# A nanobody against 8-oxo-dGTP diphosphatase

The target was 8-oxo-dGTP diphosphatase from Micromonosporaceae.

Target sequence: MHVVVTGALVENGAVLLVHRRPTRRAYPDLWDLPGGHVEAGESELQALAREMREELGVHIVAESSSRLGDWHAGSGEDAVHVGVWQIGDWVGSPTNRAPDEHDDIAWVGISELSGLPLVHDDMAALVRSLREPDRLPRRDEARTAASPSGPEVHRCSPLRS

Starting nanobody, numbered sequentially along the chain: EVQLQASGGGFVQPGGSLRLSCAASGYAFRLTSMGWFRQAPGKEREFVSAIYYKGGGDTYYADSVKGRFTISRDNSKNTVYLQMNSLRAEDTATYYCAPVSVDASGIVYPASDYWGQGTQVTVSS

Computed backbone of the complex, before any changes:
Amino acid sequence: MHVVVTGALVENGAVLLVHRRPTRRAYPDLWDLPGGHVEAGESELQALAREMREELGVHIVAESSSRLGDWHAGSGEDAVHVGVWQIGDWVGSPTNRAPDEHDDIAWVGISELSGLPLVHDDMAALVRSLREPDRLPRRDEARTAASPSGPEVHRCSPLRS
Amino acid sequence: EVQLQASGGGFVQPGGSLRLSCAASGYAFRLTSMGWFRQAPGKEREFVSAIYYKGGGDTYYADSVKGRFTISRDNSKNTVYLQMNSLRAEDTATYYCAPVSVDASGIVYPASDYWGQGTQVTVSS
Repeated sequence: MHVVVTGALVENGAVLLVHRRPTRRAYPDLWDLPGGHVEAGESELQALAREMREELGVHIVAESSSRLGDWHAGSGEDAVHVGVWQIGDWVGSPTNRAPDEHDDIAWVGISELSGLPLVHDDMAALVRSLREPDRLPRRDEARTAASPSGPEVHRCSPLRS
Repeated sequence: EVQLQASGGGFVQPGGSLRLSCAASGYAFRLTSMGWFRQAPGKEREFVSAIYYKGGGDTYYADSVKGRFTISRDNSKNTVYLQMNSLRAEDTATYYCAPVSVDASGIVYPASDYWGQGTQVTVSS
């Protein structure tokens, strides 16, 4: 069984999604929450923080994150347990830092999720339970200037053999 | 609420042409690969064509329609099109549009269970 953690960054009624490359072995060409495997010796929250840095270049505020729920996929030795976290606060503007895994990232309105090709059928329902986090005044040097509508969507070419 | 409105079907003689349209609403069309499928009475729905969402969009065709059908899209109108030329009796079916995904082998799958109403194409002499 594999343990995976994913994070939902929510701002202005939109969630940040990543598009899995068509060449991916699992769930090719589908939209997903950013995340990855929990490594030996990591908690879910530690893995979440590492994955958000590695994939998006953002630094989450760990105490602002809360576990929203989970879902399961696969069976037997290929079974995956996916922990889903809401990330309440972060520093930096998301960019696609894992182009070998994702060929796009995008802010997607929560109301637009139900028709989007998603990794899991229940993902739209789970994400619709998200709430805009309370934003208390804090040091927001980069993030105050970069709204969800500000990050550039990265376009990646199809895989070349 | 996702809506997919296929139109442009009709009656045509063998060798004729039709152009189908599929207008989409209620989801992020610009981020979605789209495809056409068809179903004749008593048969399973089968893949016809697909177009990738990025850039100019890579296109995919079932072998039975290659060279005769052309898929295209217009993101400003949230619409995908199927130009059908050199139509044959075996093309008679209800045609549906749907969001799709493509795997590493180039195989196209429907990405949701929602199909809409479809549009009837009938090719007969």

All structures and effects described here were predicted by a model, not measured, and real binding may differ.

## The three binding loops

The first mutant, L31→F + Y52→N + Y53→K, sharply lowered predicted affinity. In the starting design, which remained the template, CDR1's L31 lay against target W31 and A106, with its backbone hydrogen-bonded to W31. In CDR2, Y52 touched target P22 and bonded to target D103, while Y53 bonded to target H19 and D104 and leaned on W31. The mutant could not be placed reliably, and no single edit could be blamed.

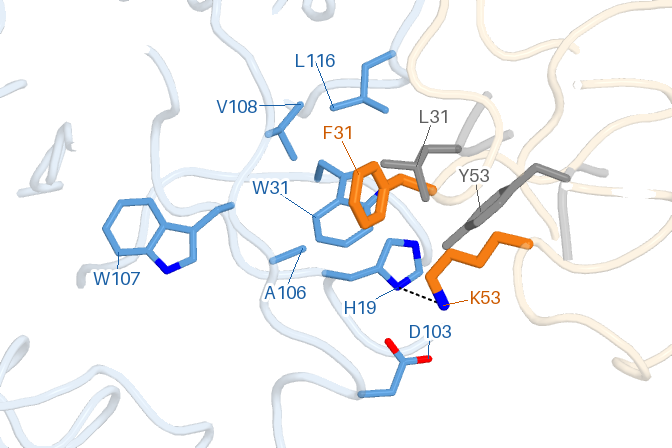
L31→F and Y53→K near target H19, W31 and A106, with old side chains gray, new ones orange and target residues blue. Throughout, dashed lines are the polar contacts of just the one model drawn; the text goes by what most predictions agree on, which may be fewer bonds.

A28→V + V102→A + A111→V was evaluated next, and the prediction was favorable. V28 kept alanine's contact with target E112, reached L116 and formed a backbone hydrogen bond with G115, perhaps by filling spare room. Binder position 102 still bonded through its backbone to target D29, and 111 still met target P117. As the pose shifted, binder L31 gained target L116, while Y52 left target P22 and Y53 lost its bond to target H19. All three edits entered the template, their separate contributions unknown.

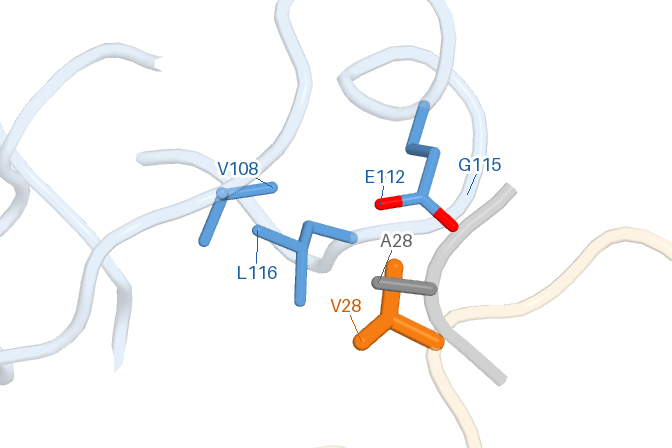
A28→V beside target E112, G115 and L116.

Modelled in complex with the target, Y109→V seemed about the same as a binder. This CDR3 tyrosine had rested on target P158, whereas valine found no lasting partner, and binder A104 lost its hold on target P22 and T23. The ring's contact appeared dispensable, but the edit was not kept.

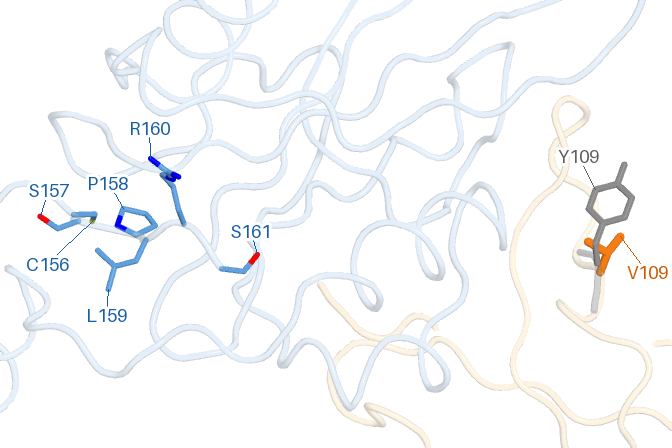
Y109→V near target P158 and its neighbors.

## The patch around target W31

As a variant of the template, L31→E + Y53→D + Y109→G was a far weaker predicted binder, with no dependable pose. It put carboxylates where leucine and tyrosine had covered target W31, and removed the ring beside target P158. Burying charge is generally costly, although the combination left the cause unresolved.

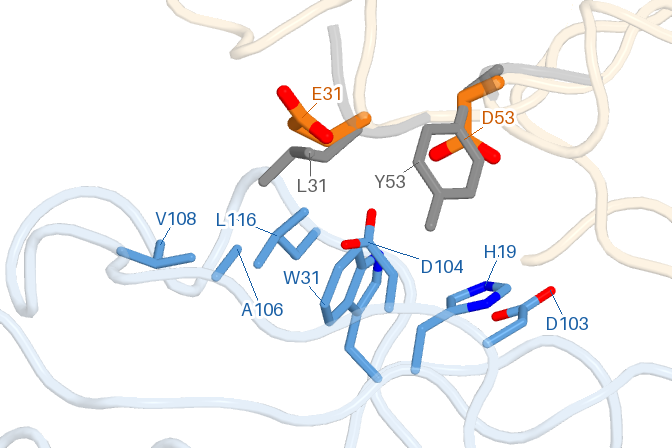
L31→E and Y53→D, laid onto the earlier pose, near target H19, W31 and D104.

L31→V alone made the nanobody bind far worse in the prediction, leaving its placement uncertain. Leucine had spanned target W31 and L116. Valine is also hydrophobic, but it is shorter and branches nearer the backbone, so reach or shape probably mattered.

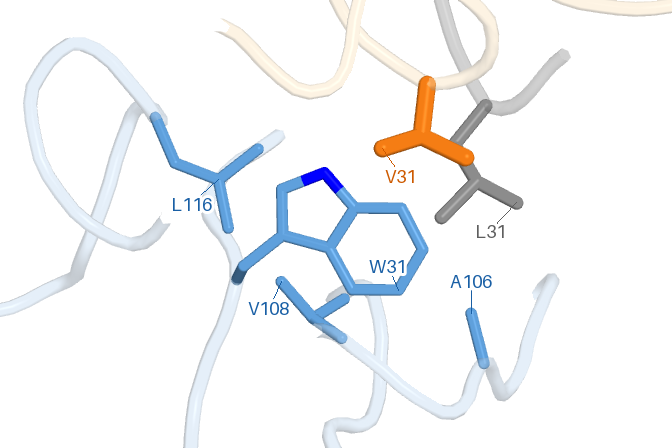
L31→V among target W31, A106, V108 and L116.

## CDR3 and the surroundings of target D29

S101→H + A102→P + A104→S lowered predicted affinity. H101 added a hydrogen bond to target D29, but position 102 lost its backbone bond to that residue, consistent with proline's lack of an amide hydrogen. S104 only grazed target P22 and T23, losing alanine's backbone bond to P22. In CDR1, R30 gained a bond to the backbone of target W107, while L31 lost its bond to target W31.

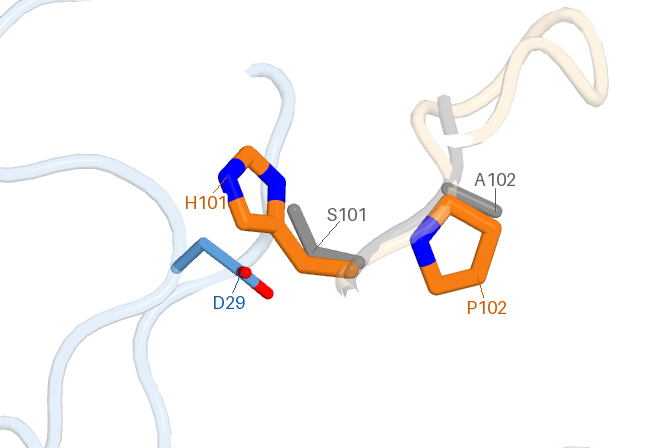
S101→H and A102→P at target D29, with the old binder laid onto the new pose.

For S101→D, the computed verdict was strongly unfavorable. Serine had sat against target D29, so aspartate probably brought like charges together. No reliable pose emerged to confirm this.

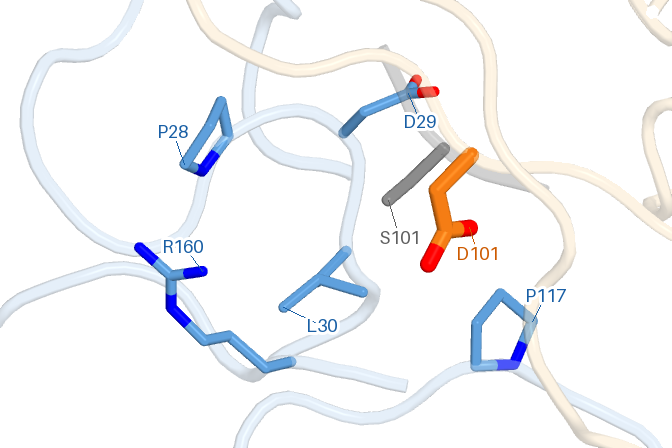
S101→D near target P28, D29 and L30.

The Y109→R mutant, modelled with the target, seemed a much stronger binder and became the template. Arginine gave up tyrosine's contact with target P158 and made no steady one of its own. The pose shifted, bringing binder T32 against target P117, S33 into a hydrogen bond with target D29, and Y52 back to target P22. Valine had also removed the ring, without benefit, and the local contacts did not explain why arginine differed.

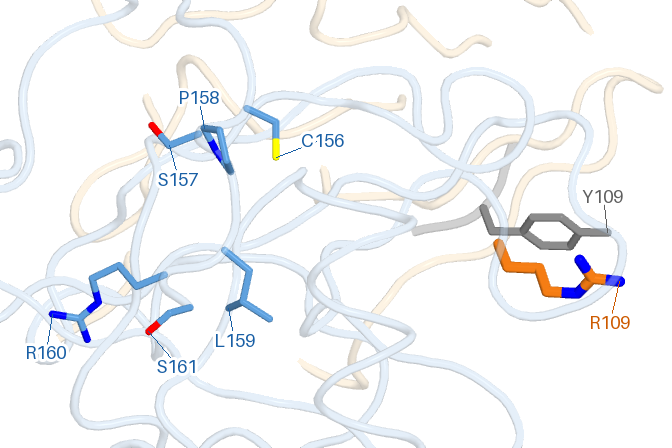
Y109→R near the target segment from C156 to S161.

## CDR2 and CDR1 at target H19 and W31

Against this template, Y53→D was predicted to be a far weaker binder. Tyrosine had laid its ring against target H19 and W31 and hydrogen-bonded to H19 and D104. Aspartate instead sat close to target D29, where repulsion was likely. In the altered pose, binder K54 met target H19, but both Y52 and K54 lost their bonds to target D103.

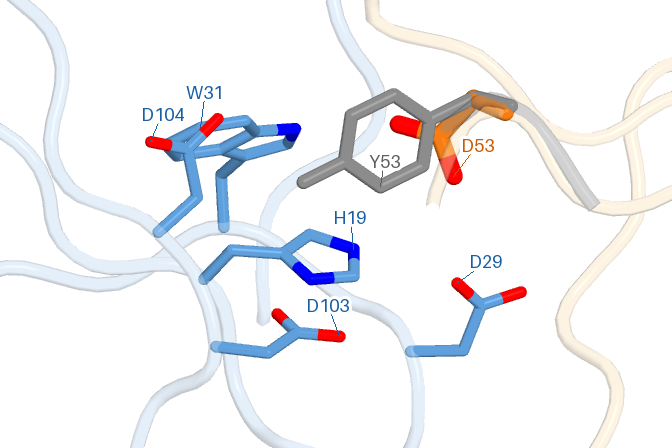
Y53→D among target H19, D29, W31 and D104.

L31→I made modelled binding far worse. Isoleucine still touched target W31 and L116 and added A106, but the pose moved and the backbone bond to W31 disappeared. Together with valine's result, this suggested that branching next to the backbone suited the site poorly.

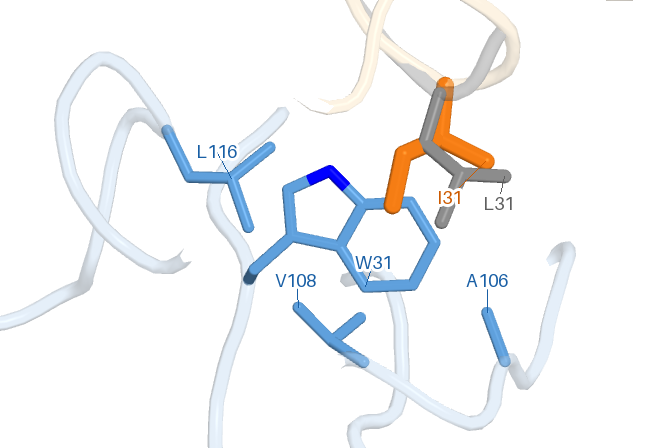
L31→I near target W31, A106 and L116, with the old binder laid onto the new pose.

## The target stretch from P22 to L30

Y27→K + S101→Q + A104→E greatly reduced expected affinity. Binder position 27 traded target G115 for E112. Q101 kept serine's contact with target L30 and bonded to the backbone of P28, while E104 kept the backbone bond to target P22 but lay against R25 instead of P22 and T23. Although binder V2 and V28 now touched target G115, hydrogen bonds were lost from V28, S33 and Y53 to target G115, D29 and H19, respectively. Those losses may have outweighed the gains.

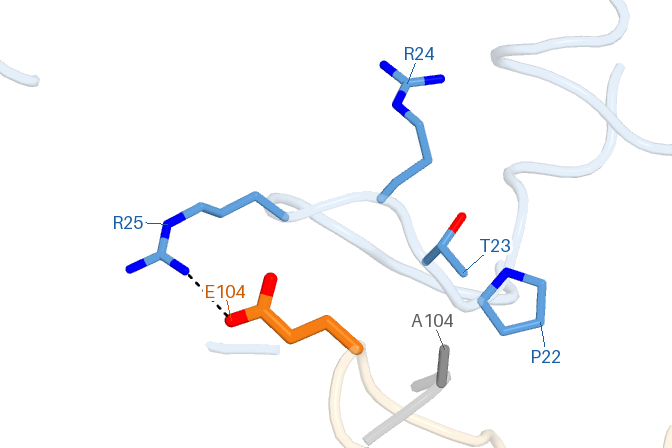
A104→E beside target P22, T23, R24 and R25.

S101→K was assessed alone, and the prediction was unfavorable. Lysine touched target D29 as well as L30, but the pose shifted. Binder S33 lost its bond to D29, and Y27 and T32 left target G115 and P117. An opposite charge near D29 apparently did not make up for the added bulk.

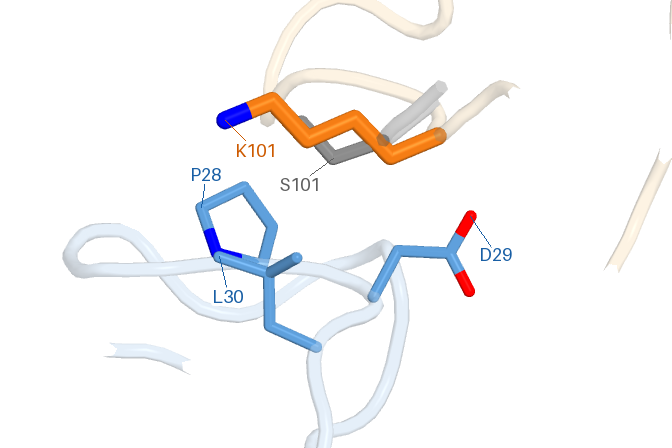
S101→K beside target P28, D29 and L30.

In the modelled complex, A104→V seemed a weaker binder. Valine preserved alanine's contacts with target P22 and T23 but lost the backbone bond to P22. Its branched side chain may have hindered the close approach of the two main chains.

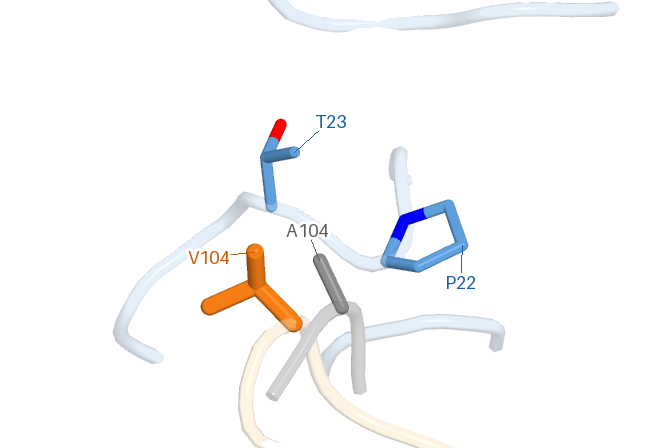
A104→V beside target P22 and T23.

As a variant of the template, Y52→W was a much weaker predicted binder. Tyrosine had fitted among target H19, P22 and D29, hydrogen-bonding to target H19 and D103. Tryptophan, larger and without a hydroxyl, merely brushed D29. The pose moved, separating binder T32 from target P117 and breaking the bonds from S33 to target D29 and from Y53 to target H19.

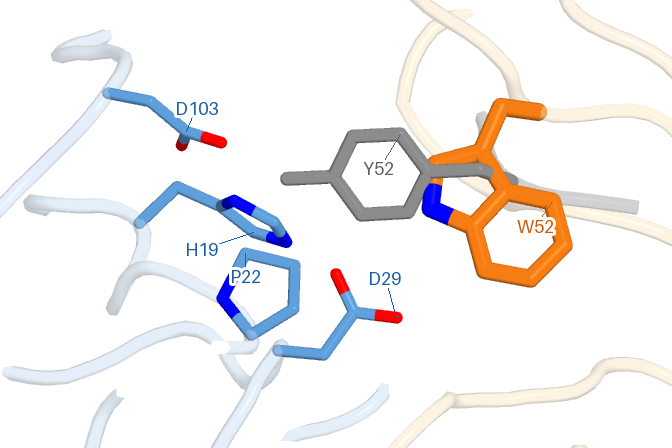
Y52→W among target H19, P22, D29 and D103.

The edit D103→S, in the binder's CDR3, improved predicted binding and joined the template. Both side chains rested against target P28, so the contacts did not explain the gain. Removing a negative charge from a loop that faced target D29 was one possible reason.

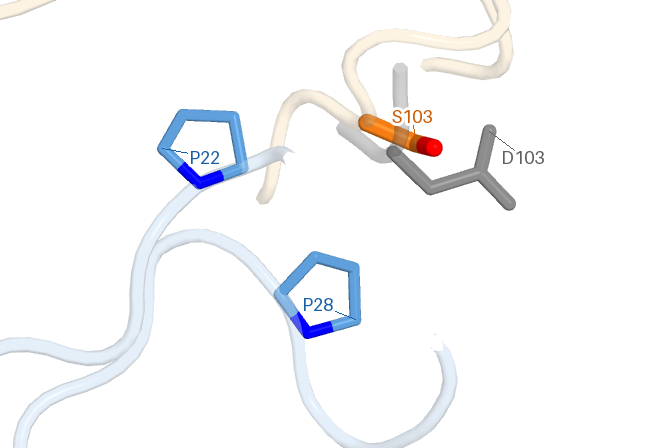
Binder D103→S near target P22 and P28.

## Across the loops, from target H19 to L116

Y53→I + A102→P + S103→R sharply lowered computed affinity and gave no trustworthy pose. The edits removed the tyrosine serving target H19, W31 and D104, put proline where the backbone had bonded to target D29, and placed a long cation beside target P28. Any of these could have contributed.

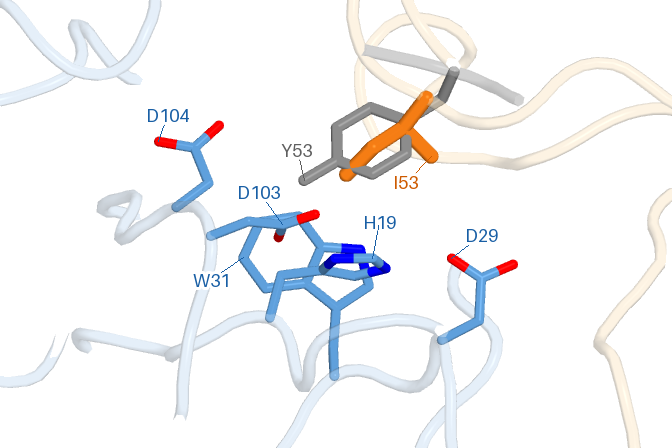
Y53→I near target H19, W31 and D104.

For V28→A + A102→I + I107→N, the predicted effect was strongly unfavorable. A28 scarcely reached target E112 and L116 and lost the backbone bond to G115. I102 retained the bond to target D29, and position 107 had no steady partner before or after. The shifted pose brought binder V2 to target G115 and L31 to target V108. The result fitted a useful role for V28 without isolating it.

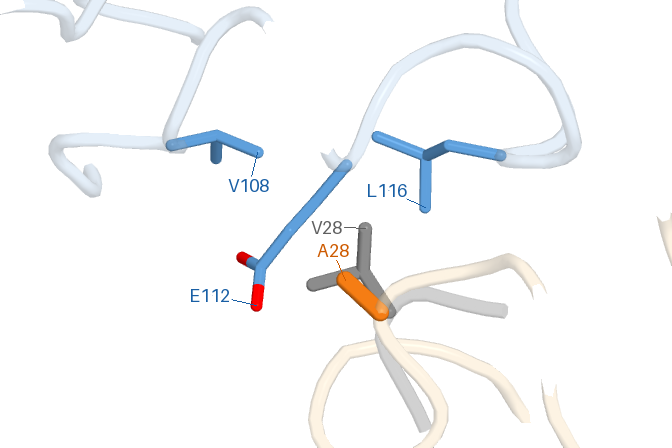
V28→A near target E112 and L116, with the old binder laid onto the new pose.

## The interface as a whole

The best design carried A28→V + V102→A + D103→S + Y109→R + A111→V. It had a confidently modelled interface and was predicted to bind far better than the starting nanobody.

Final sequence: EVQLQASGGGFVQPGGSLRLSCAASGYVFRLTSMGWFRQAPGKEREFVSAIYYKGGGDTYYADSVKGRFTISRDNSKNTVYLQMNSLRAEDTATYYCAPVSASASGIVRPVSDYWGQGTQVTVSS

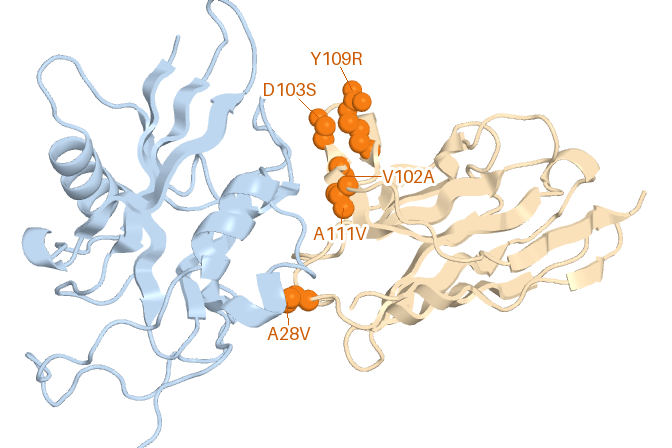
The final complex, with the target pale blue, the binder pale orange and side chains that differ from the start as orange spheres.

The predictions favored an interface built on binder L31, Y52 and Y53: leucine against target W31 and L116, and tyrosines offering both rings and hydrogen bonds around target H19, D103 and D104. In CDR3, they favored small, uncharged residues at 101 to 104, with backbone bonds to target D29 and P22. Valines at binder 28 and 111 appeared to suit target L116 and P117, though these and A102 were supported only in combination. Arginine at 109 was strongly favored despite having no steady contact.

The changes to avoid, according to the predictions, were valine or isoleucine at binder position 31, tryptophan at 52, aspartate at 53, 101 or 103, and larger side chains such as lysine at 101 or valine at 104.